# Self-Test: Binder Mutations Against a Synechococcales Stress Protein

The target is a stress protein from Synechococcales, and the sequence shown may be one domain of it.

Target sequence: MEPEPLVCHILLICFTEKTSEAKIAEIWSLFEDLPNGCDGIEGIISVQCGSNNSPEGLSKGFTHSVVVMFDSVAARDAYTGTSTQPAAIKHLALKDVFLPAIKDIIVLDFSPGS

Starting binder, the first reference: MRYYVSFGQKDEDGKYPAWVYIDDDDGVTVYPIEDDDLVKKYGNKNAVLSFDSEEAFLEWLKNQ

Folding the sequences together gives this model.
Amino acid sequence: MEPEPLVCHILLICFTEKTSEAKIAEIWSLFEDLPNGCDGIEGIISVQCGSNNSPEGLSKGFTHSVVVMFDSVAARDAYTGTSTQPAAIKHLALKDVFLPAIKDIIVLDFSPGS
Amino acid sequence: MRYYVSFGQKDEDGKYPAWVYIDDDDGVTVYPIEDDDLVKKYGNKNAVLSFDSEEAFLEWLKNQ
Repeated sequence: MEPEPLVCHILLICFTEKTSEAKIAEIWSLFEDLPNGCDGIEGIISVQCGSNNSPEGLSKGFTHSVVVMFDSVAARDAYTGTSTQPAAIKHLALKDVFLPAIKDIIVLDFSPGS
Repeated sequence: MRYYVSFGQKDEDGKYPAWVYIDDDDGVTVYPIEDDDLVKKYGNKNAVLSFDSEEAFLEWLKNQ
């Protein structure tokens, strides 16, 4: 039995100027709460959220990042949805709060070792 | 009770399925919406709409 490939789900975020630190903390709490409760996303290994502290000058204006590690492609697909699978309700509830607060976002997903 | 409308990923025929989610105390129910005009209007999986009631959702749907 081979383990499923992990998926690293990465968000690079630029919040609007109106987005308060309290709103960002609320959004972090929503990300960190993804595994919890009756609608909790199974297969999340970790959720990491934070401010960009890179000193290299290569950030292109992105100020924050979230990284979610999934234990499988299936876990990631259940969260985000696919062309044939709806997203998890917690994904939508999160987007409802998160998307109005951001000016720009980049999302990249990869499996380690690929 | 909240209603959400969102789009899935583009399918093999180039269309985005639209989904309605009904989130209430008993759980979440998901229905597909197969309406090409909604796909044209909202066009990608980044569109999420939310409604506080079935009445609000149906009013929105009627005006599309």

Every structure and every binding effect in this document is a computational prediction, not a measurement.

1. Problem: Should I prioritize Y4F+Q9K when choosing which binders to make? In the reference, binder Y4 on strand 1 packs against target I89, L92, A93 and D96, while binder Q9, in a loop, packs against target T82 and S83.
Solution: No, deprioritize it; predicted binding falls, and the starting design remains the reference. F4 keeps all four of Y4's contacts, but K9 is left with only a slight touch on target S83. The weakened loop contact may contribute, though the pair doesn't show how much each mutation costs.

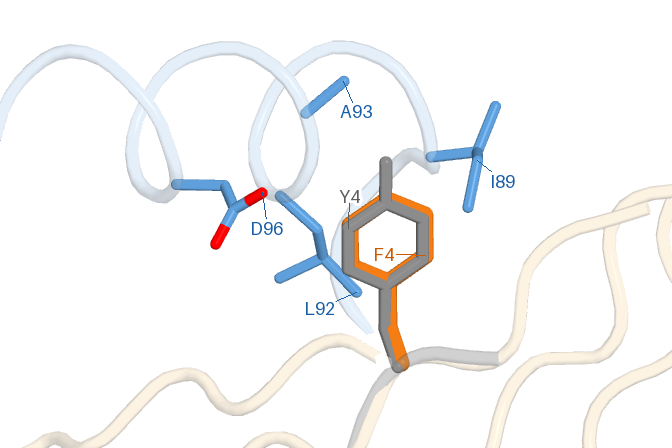
Y4F in close-up, with the old side chain in gray, the new one in orange, and target residues I89, L92, A93 and D96 in blue. Throughout, dashed lines are the polar contacts of just the one model drawn; a bond that most other predictions lack is treated as absent in the text.

2. Problem: What consequence does Y4F+D23E have for the binding of the binder to the target? Y4 is the strand 1 aromatic from the previous question. Binder D23, on strand 2, packs against target I89 and lies close to target D39, which carries the same negative charge.
Solution: Binding is predicted to become weaker, so the reference stands. E23 keeps the negative charge on a longer side chain, so it offers no relief from D39; that is a possible reason, not an established one. The model doesn't place either new side chain reliably, and the two effects can't be separated.

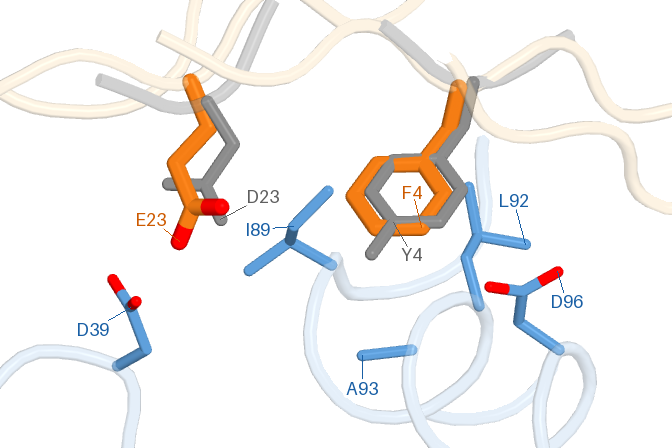
Y4F and D23E in close-up, with target residues D39, I89, L92, A93 and D96.

3. Problem: Statement: D23F would impair recognition of the target. True? This candidate changes one residue on binder strand 2, replacing a small acid beside target I89 and D39 with a large aromatic.
Solution: True, recognition is predicted to be impaired, and by a large margin; the reference is kept. Removing the like charge near D39 doesn't rescue the candidate. A likely reason is that a bulky ring fits poorly where the small D23 sat, but F23 has no dependable predicted position to confirm this.

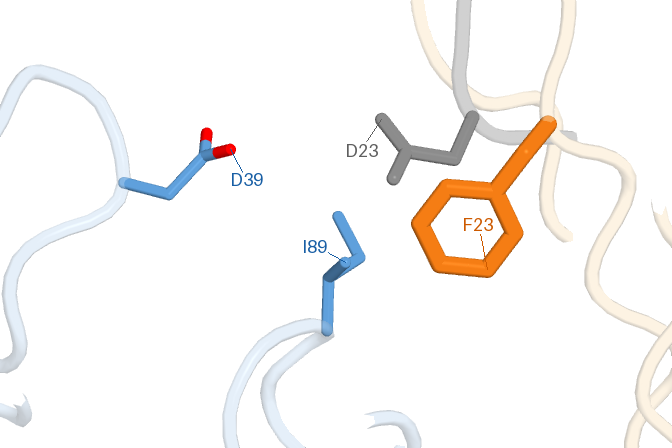
D23F in close-up, with target residues D39 and I89.

4. Problem: Classify the effect of S6L+S50G on interface affinity: enhancing, neutral, or detrimental? Binder S6, on strand 1, packs against target L92. Binder S50, on strand 4, makes an H-bond to target D96.
Solution: Detrimental, with a large predicted loss, so the reference doesn't change. G50 has no side chain with which to replace the serine's bond to D96, and this probably contributes. L6 is also much bulkier than serine. Its new contacts are uncertain, and the blame can't be divided between the two positions.

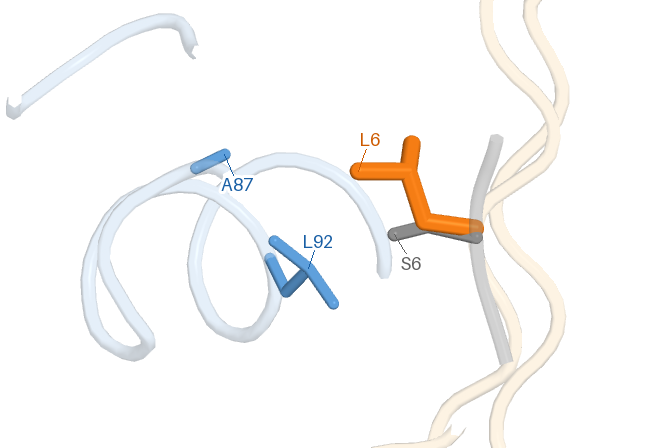
S6L in close-up, with target residues A87 and L92.

5. Problem: Should I prioritize S6I+P17F when choosing which binders to make? Binder S6 packs against target L92 from strand 1, and binder P17 packs against target S83 from a loop.
Solution: No, deprioritize it; predicted binding falls sharply, and the reference is retained. Both replacements are larger and hydrophobic, so crowding is a plausible cause. The model gives no trustworthy placement for either one, which leaves open whether position 6, position 17 or both are responsible.

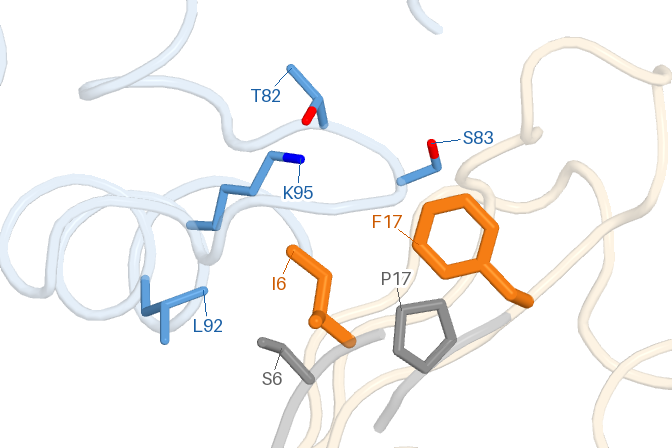
S6I and P17F in close-up, with target residues T82, S83, L92 and K95.

6. Problem: What consequence does Y4I+V30Y have for the binding of the binder to the target? Binder Y4 covers target I89, L92, A93 and D96 from strand 1. Binder V30, on strand 3, packs against target P86.
Solution: Binding is predicted to become much weaker, and the reference survives again. I4 is still hydrophobic but lacks an aromatic ring, which may leave the target's helical surface less well covered. Y30 is far larger than the valine it replaces. Neither residue has a settled predicted pose, so their shares remain unknown.

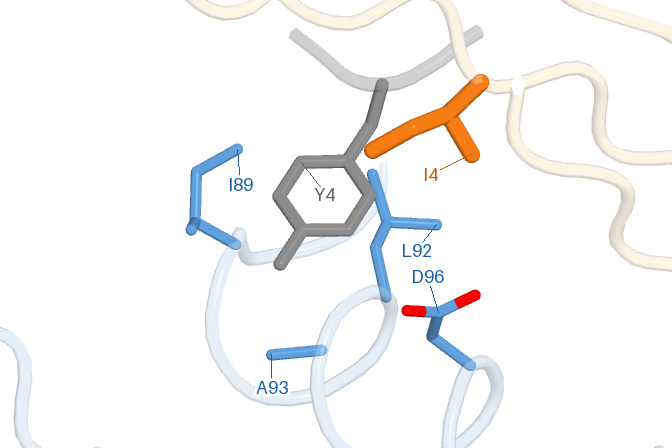
Y4I in close-up, with target residues I89, L92, A93 and D96.

7. Problem: Statement: V28M would impair recognition of the target. True? Binder V28 sits on strand 3 and packs against target I89.
Solution: True, recognition is predicted to be impaired, so the reference carries on unchanged. M28 still packs against I89, so the direct contact isn't lost. The differences appear at neighboring binder residues: S6 no longer packs against target L92, and Y21 no longer packs against target I89. The longer, more flexible methionine may disturb the fit around it.

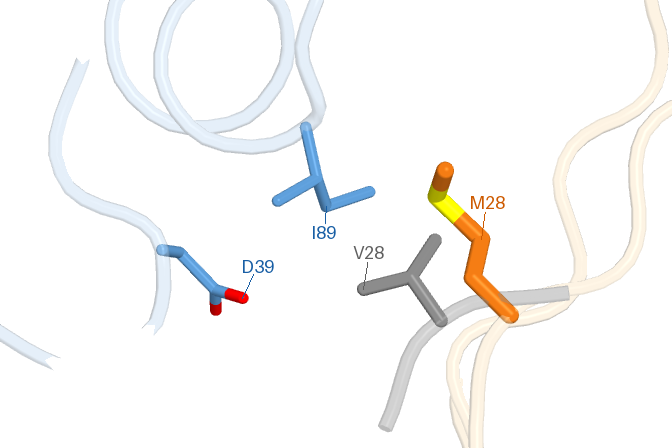
V28M in close-up, with target residues D39 and I89.

8. Problem: Classify the effect of V48F on interface affinity: enhancing, neutral, or detrimental? Binder V48, on strand 4, packs against only one target residue, K95.
Solution: Enhancing; binding is predicted to improve, and this candidate becomes the new reference. F48 keeps K95 and adds packing against target L92, D96 and L99. Binder D11 also gains packing against target S83, while S6 loses L92, Q9 loses S83 and Y21 loses I89. The larger aromatic surface at position 48 probably outweighs those losses.

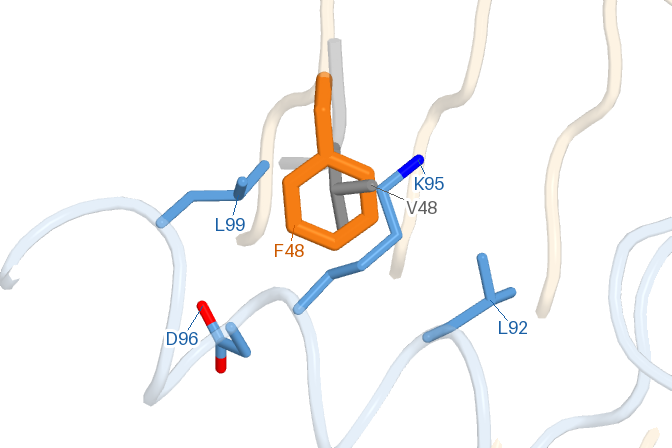
V48F in close-up, with target residues L92, K95, D96 and L99.

9. Problem: Should I prioritize R2K+G8N when choosing which binders to make? The reference now carries F48. Binder R2, on strand 1, forms a salt bridge with target D96, while binder G8, in a loop, has no steady target contact.
Solution: Yes, prioritize it; predicted binding rises, and both mutations enter the reference. K2 is also positively charged and preserves the salt bridge. N8 gains a marginal touch on target T82, while binder D11 loses its packing against target S83. These contacts don't clearly explain the gain, nor which mutation supplies it.

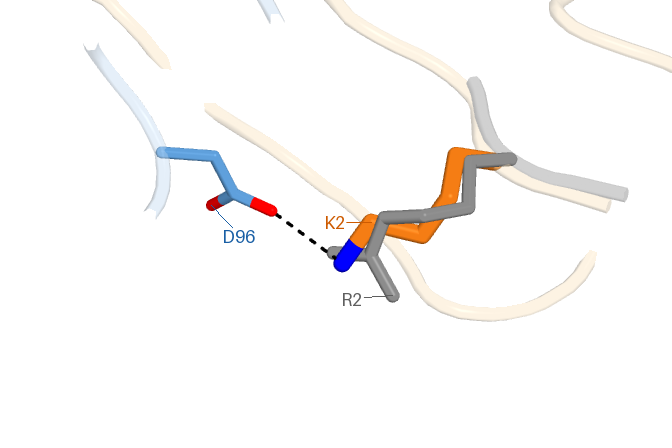
R2K in close-up, with target residue D96.

10. Problem: What consequence does Y4M+P17V have for the binding of the binder to the target? In the current reference, binder Y4 packs against target I89, L92 and D96, and binder P17 packs against target S83.
Solution: Binding is predicted to become much weaker, so both mutations are dropped. V17 still packs against S83, but M4 keeps only L92, losing I89 and D96. The loss of aromatic surface at position 4 is the more visible change and a likely contributor, although P17V can't be cleared of blame.

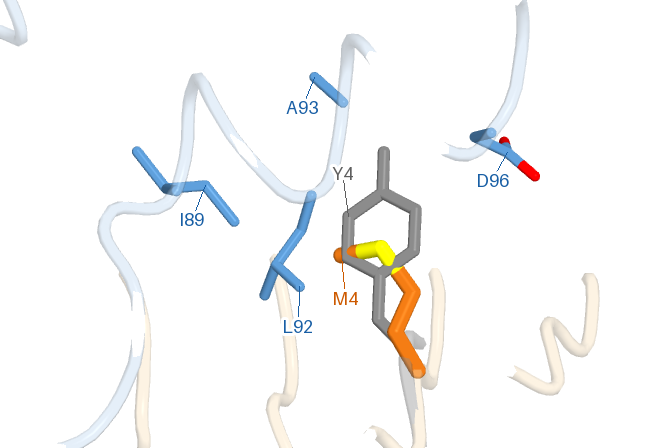
Y4M in close-up, with target residues I89, L92, A93 and D96.

11. Problem: Statement: W19R+F48L would impair recognition of the target. True? Binder W19, on strand 2, packs against target T84, Q85 and P86. Binder F48, on strand 4, packs against target L92, K95, D96 and L99.
Solution: True, recognition is predicted to be severely impaired, and the reference holds. The candidate gives up two aromatic rings, one for a charged side chain and one for a smaller hydrophobic one. Reduced packing is a reasonable inference, but the new poses are unclear and the mutations aren't tested apart.

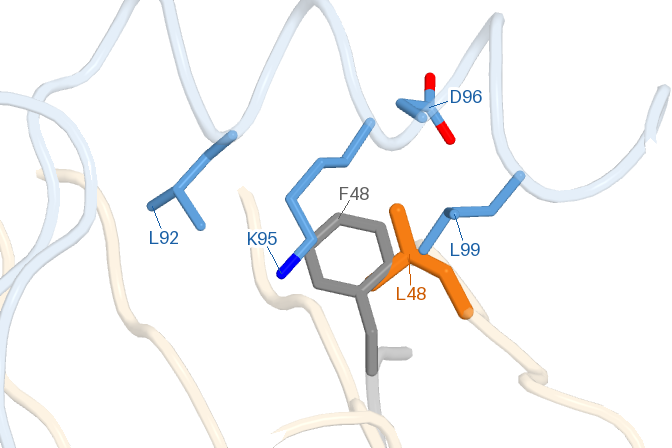
F48L in close-up, with target residues L92, K95, D96 and L99.

12. Problem: Classify the effect of S50D on interface affinity: enhancing, neutral, or detrimental? Binder S50, on strand 4, makes an H-bond to target D96, and this is the only mutation.
Solution: Detrimental, with a large predicted loss; S50 stays in the reference. D50 puts a negative charge where the neutral serine met the negatively charged D96, so repulsion is the likely reason. The model gives no reliable pose for D50, but the penalty belongs to this mutation alone.

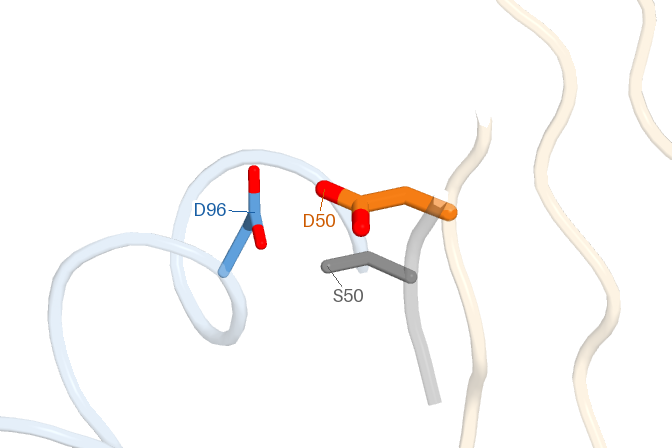
S50D in close-up, with target residue D96.

13. Problem: Should I prioritize K2Y+S50D when choosing which binders to make? Binder K2 forms a salt bridge with target D96 from strand 1, and binder S50 makes an H-bond to the same residue from strand 4.
Solution: No, deprioritize it; predicted binding falls sharply, and the reference is unchanged. Y2 lacks the positive charge needed for the salt bridge, while D50 adds a negative charge near D96. S50D is already predicted to be harmful alone, so this result doesn't show how much K2Y adds.

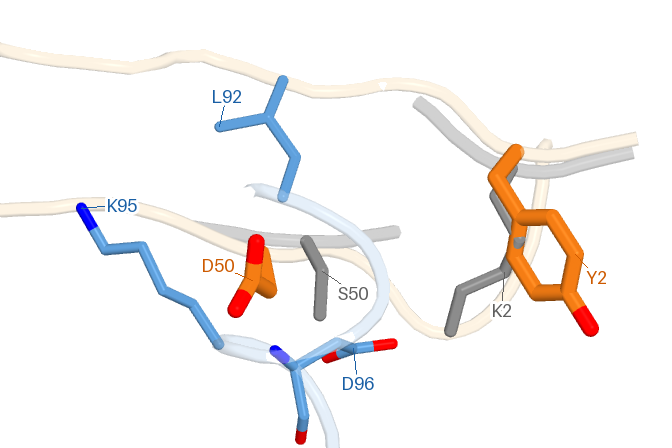
K2Y and S50D in close-up, with the variant laid onto the earlier design's pose and target residues L92, K95 and D96 shown.

14. Problem: What consequence does Y4V+F48D have for the binding of the binder to the target? Both binder residues are aromatics that pack against target L92 and D96; Y4 also reaches I89, and F48 also reaches K95 and L99.
Solution: Binding is predicted to become much weaker, and neither mutation is kept. V4 is smaller than tyrosine, and D48 replaces a hydrophobic ring with a negative charge. Lost aromatic packing probably matters here, but the new side chains can't be placed with confidence and their effects remain combined.

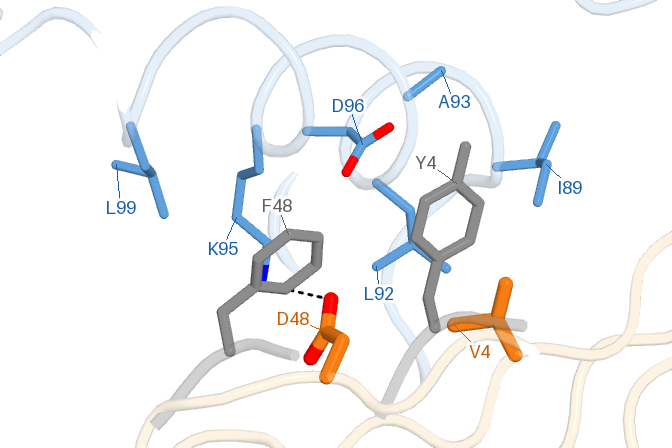
F48D and Y4V in close-up, with target residues I89, L92, A93, K95, D96 and L99.

15. Problem: Statement: Y21F+F48Y would impair recognition of the target. True? Binder Y21, on strand 2, packs against target P86 and L92, and its side chain makes an H-bond to the backbone of target A87. Binder F48 packs against target L92, K95, D96 and L99.
Solution: True, recognition is predicted to be strongly impaired, so the reference remains. F21 has no hydroxyl and can't make the side-chain bond to A87, a likely part of the cost. Y48 keeps an aromatic ring but adds a polar group. Both predicted poses are uncertain, and the pair leaves their shares unresolved.

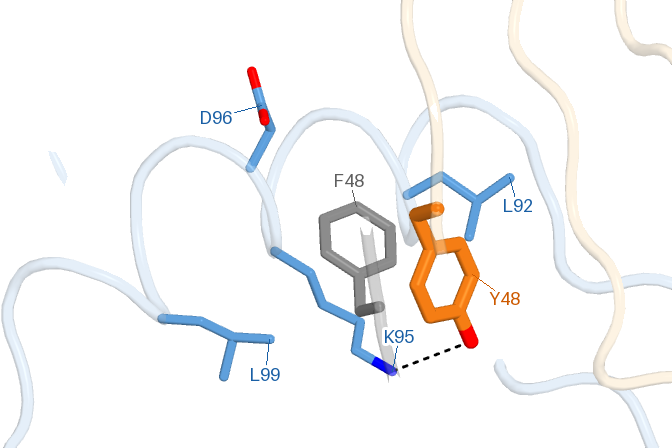
F48Y in close-up, with target residues L92, K95, D96 and L99.

16. Problem: Classify the effect of Q9A+P17S on interface affinity: enhancing, neutral, or detrimental? Both residues lie in binder loops. Q9 has no steady target contact in the current reference, while P17 packs against target S83.
Solution: Enhancing; binding is predicted to improve, and both mutations join the reference. A9 still makes no steady contact. S17 keeps the packing against S83 and adds an H-bond to its backbone, while binder D11 gains packing and an H-bond to S83. These polar contacts may explain the gain, though Q9A could also contribute.

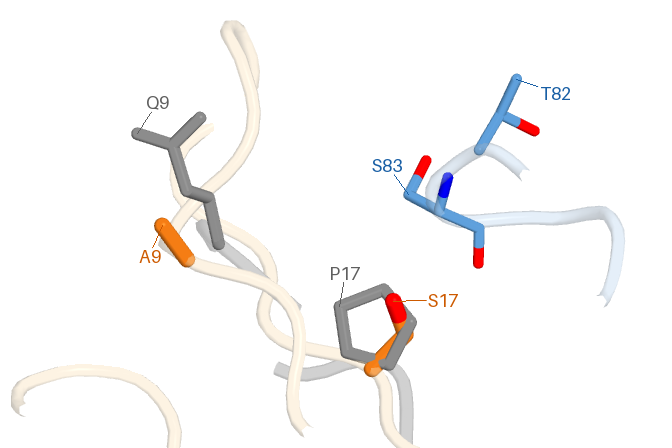
P17S and Q9A in close-up, with target residues T82 and S83.

17. Problem: Should I prioritize Y4F+F48T when choosing which binders to make? Binder Y4 packs against target I89, L92 and D96, and binder F48 packs against target L92, K95, D96 and L99.
Solution: No, deprioritize it; predicted binding falls sharply, and the reference is kept. F4 retains Y4's contacts and adds A93. T48 makes an H-bond to K95 but loses the broad packing of F48, and binder D11 loses its contacts with S83. The smaller side chain at position 48 is a likely contributor, although Y4F is not cleared.

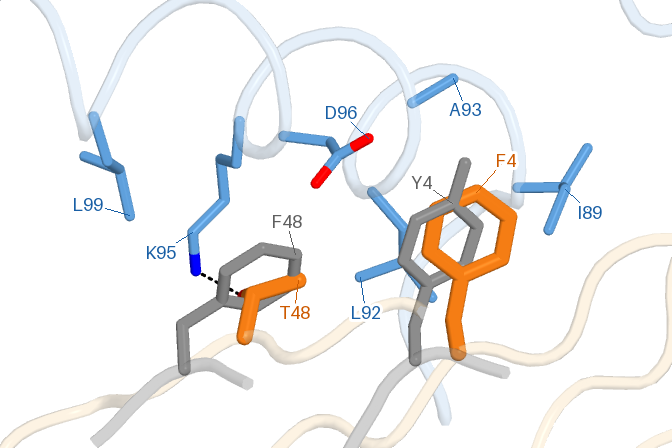
Y4F and F48T in close-up, with target residues I89, L92, A93, K95, D96 and L99.

The best design overall is the candidate from question 16. It carries R2K, G8N, Q9A, P17S and V48F, and its predicted binding is far better than that of the starting binder.

Best binder sequence: MKYYVSFNAKDEDGKYSAWVYIDDDDGVTVYPIEDDDLVKKYGNKNAFLSFDSEEAFLEWLKNQ

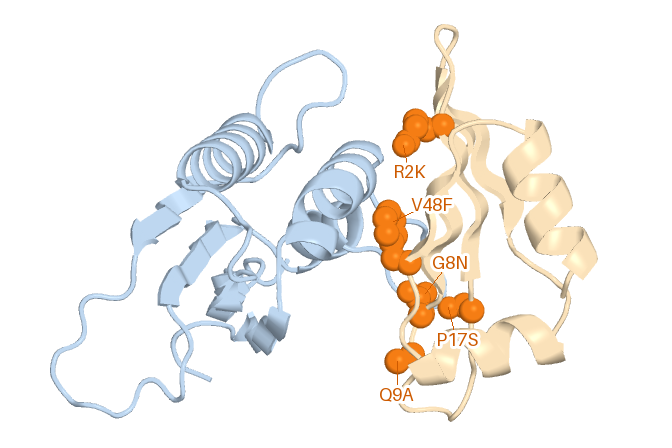
The whole final complex, with the target in pale blue, the binder in pale orange, and the side chains that differ from the start as orange spheres.

What this target wants from a binder

The predictions favor aromatic side chains against the target's helical surface. F48 packs against L92, K95, D96 and L99, and V48F is the clearest single gain. L, D, Y and T at position 48 all appear in much weaker candidates, each alongside another mutation. Y4 is best left alone: F, I, M and V all occur in losing pairs, even though F preserves its packing.

Near target D96, the predictions favor a positive charge at position 2 and a small, neutral serine at position 50. Avoid an acid at 50, which is harmful by itself; glycine there also appears in a losing pair.

Around target T82 to A87, the final design uses N8, D11 and S17 for polar contacts, W19 for packing, and Y21 for both packing and an H-bond to the backbone of A87. Changes to W19 and Y21 are tested only in losing pairs, so their individual importance is likely but not isolated.

Near target I89, keep D23 and V28: D23F and V28M each weaken predicted binding alone. Be wary of bulky hydrophobic residues at position 6, where both L and I occur in losing pairs.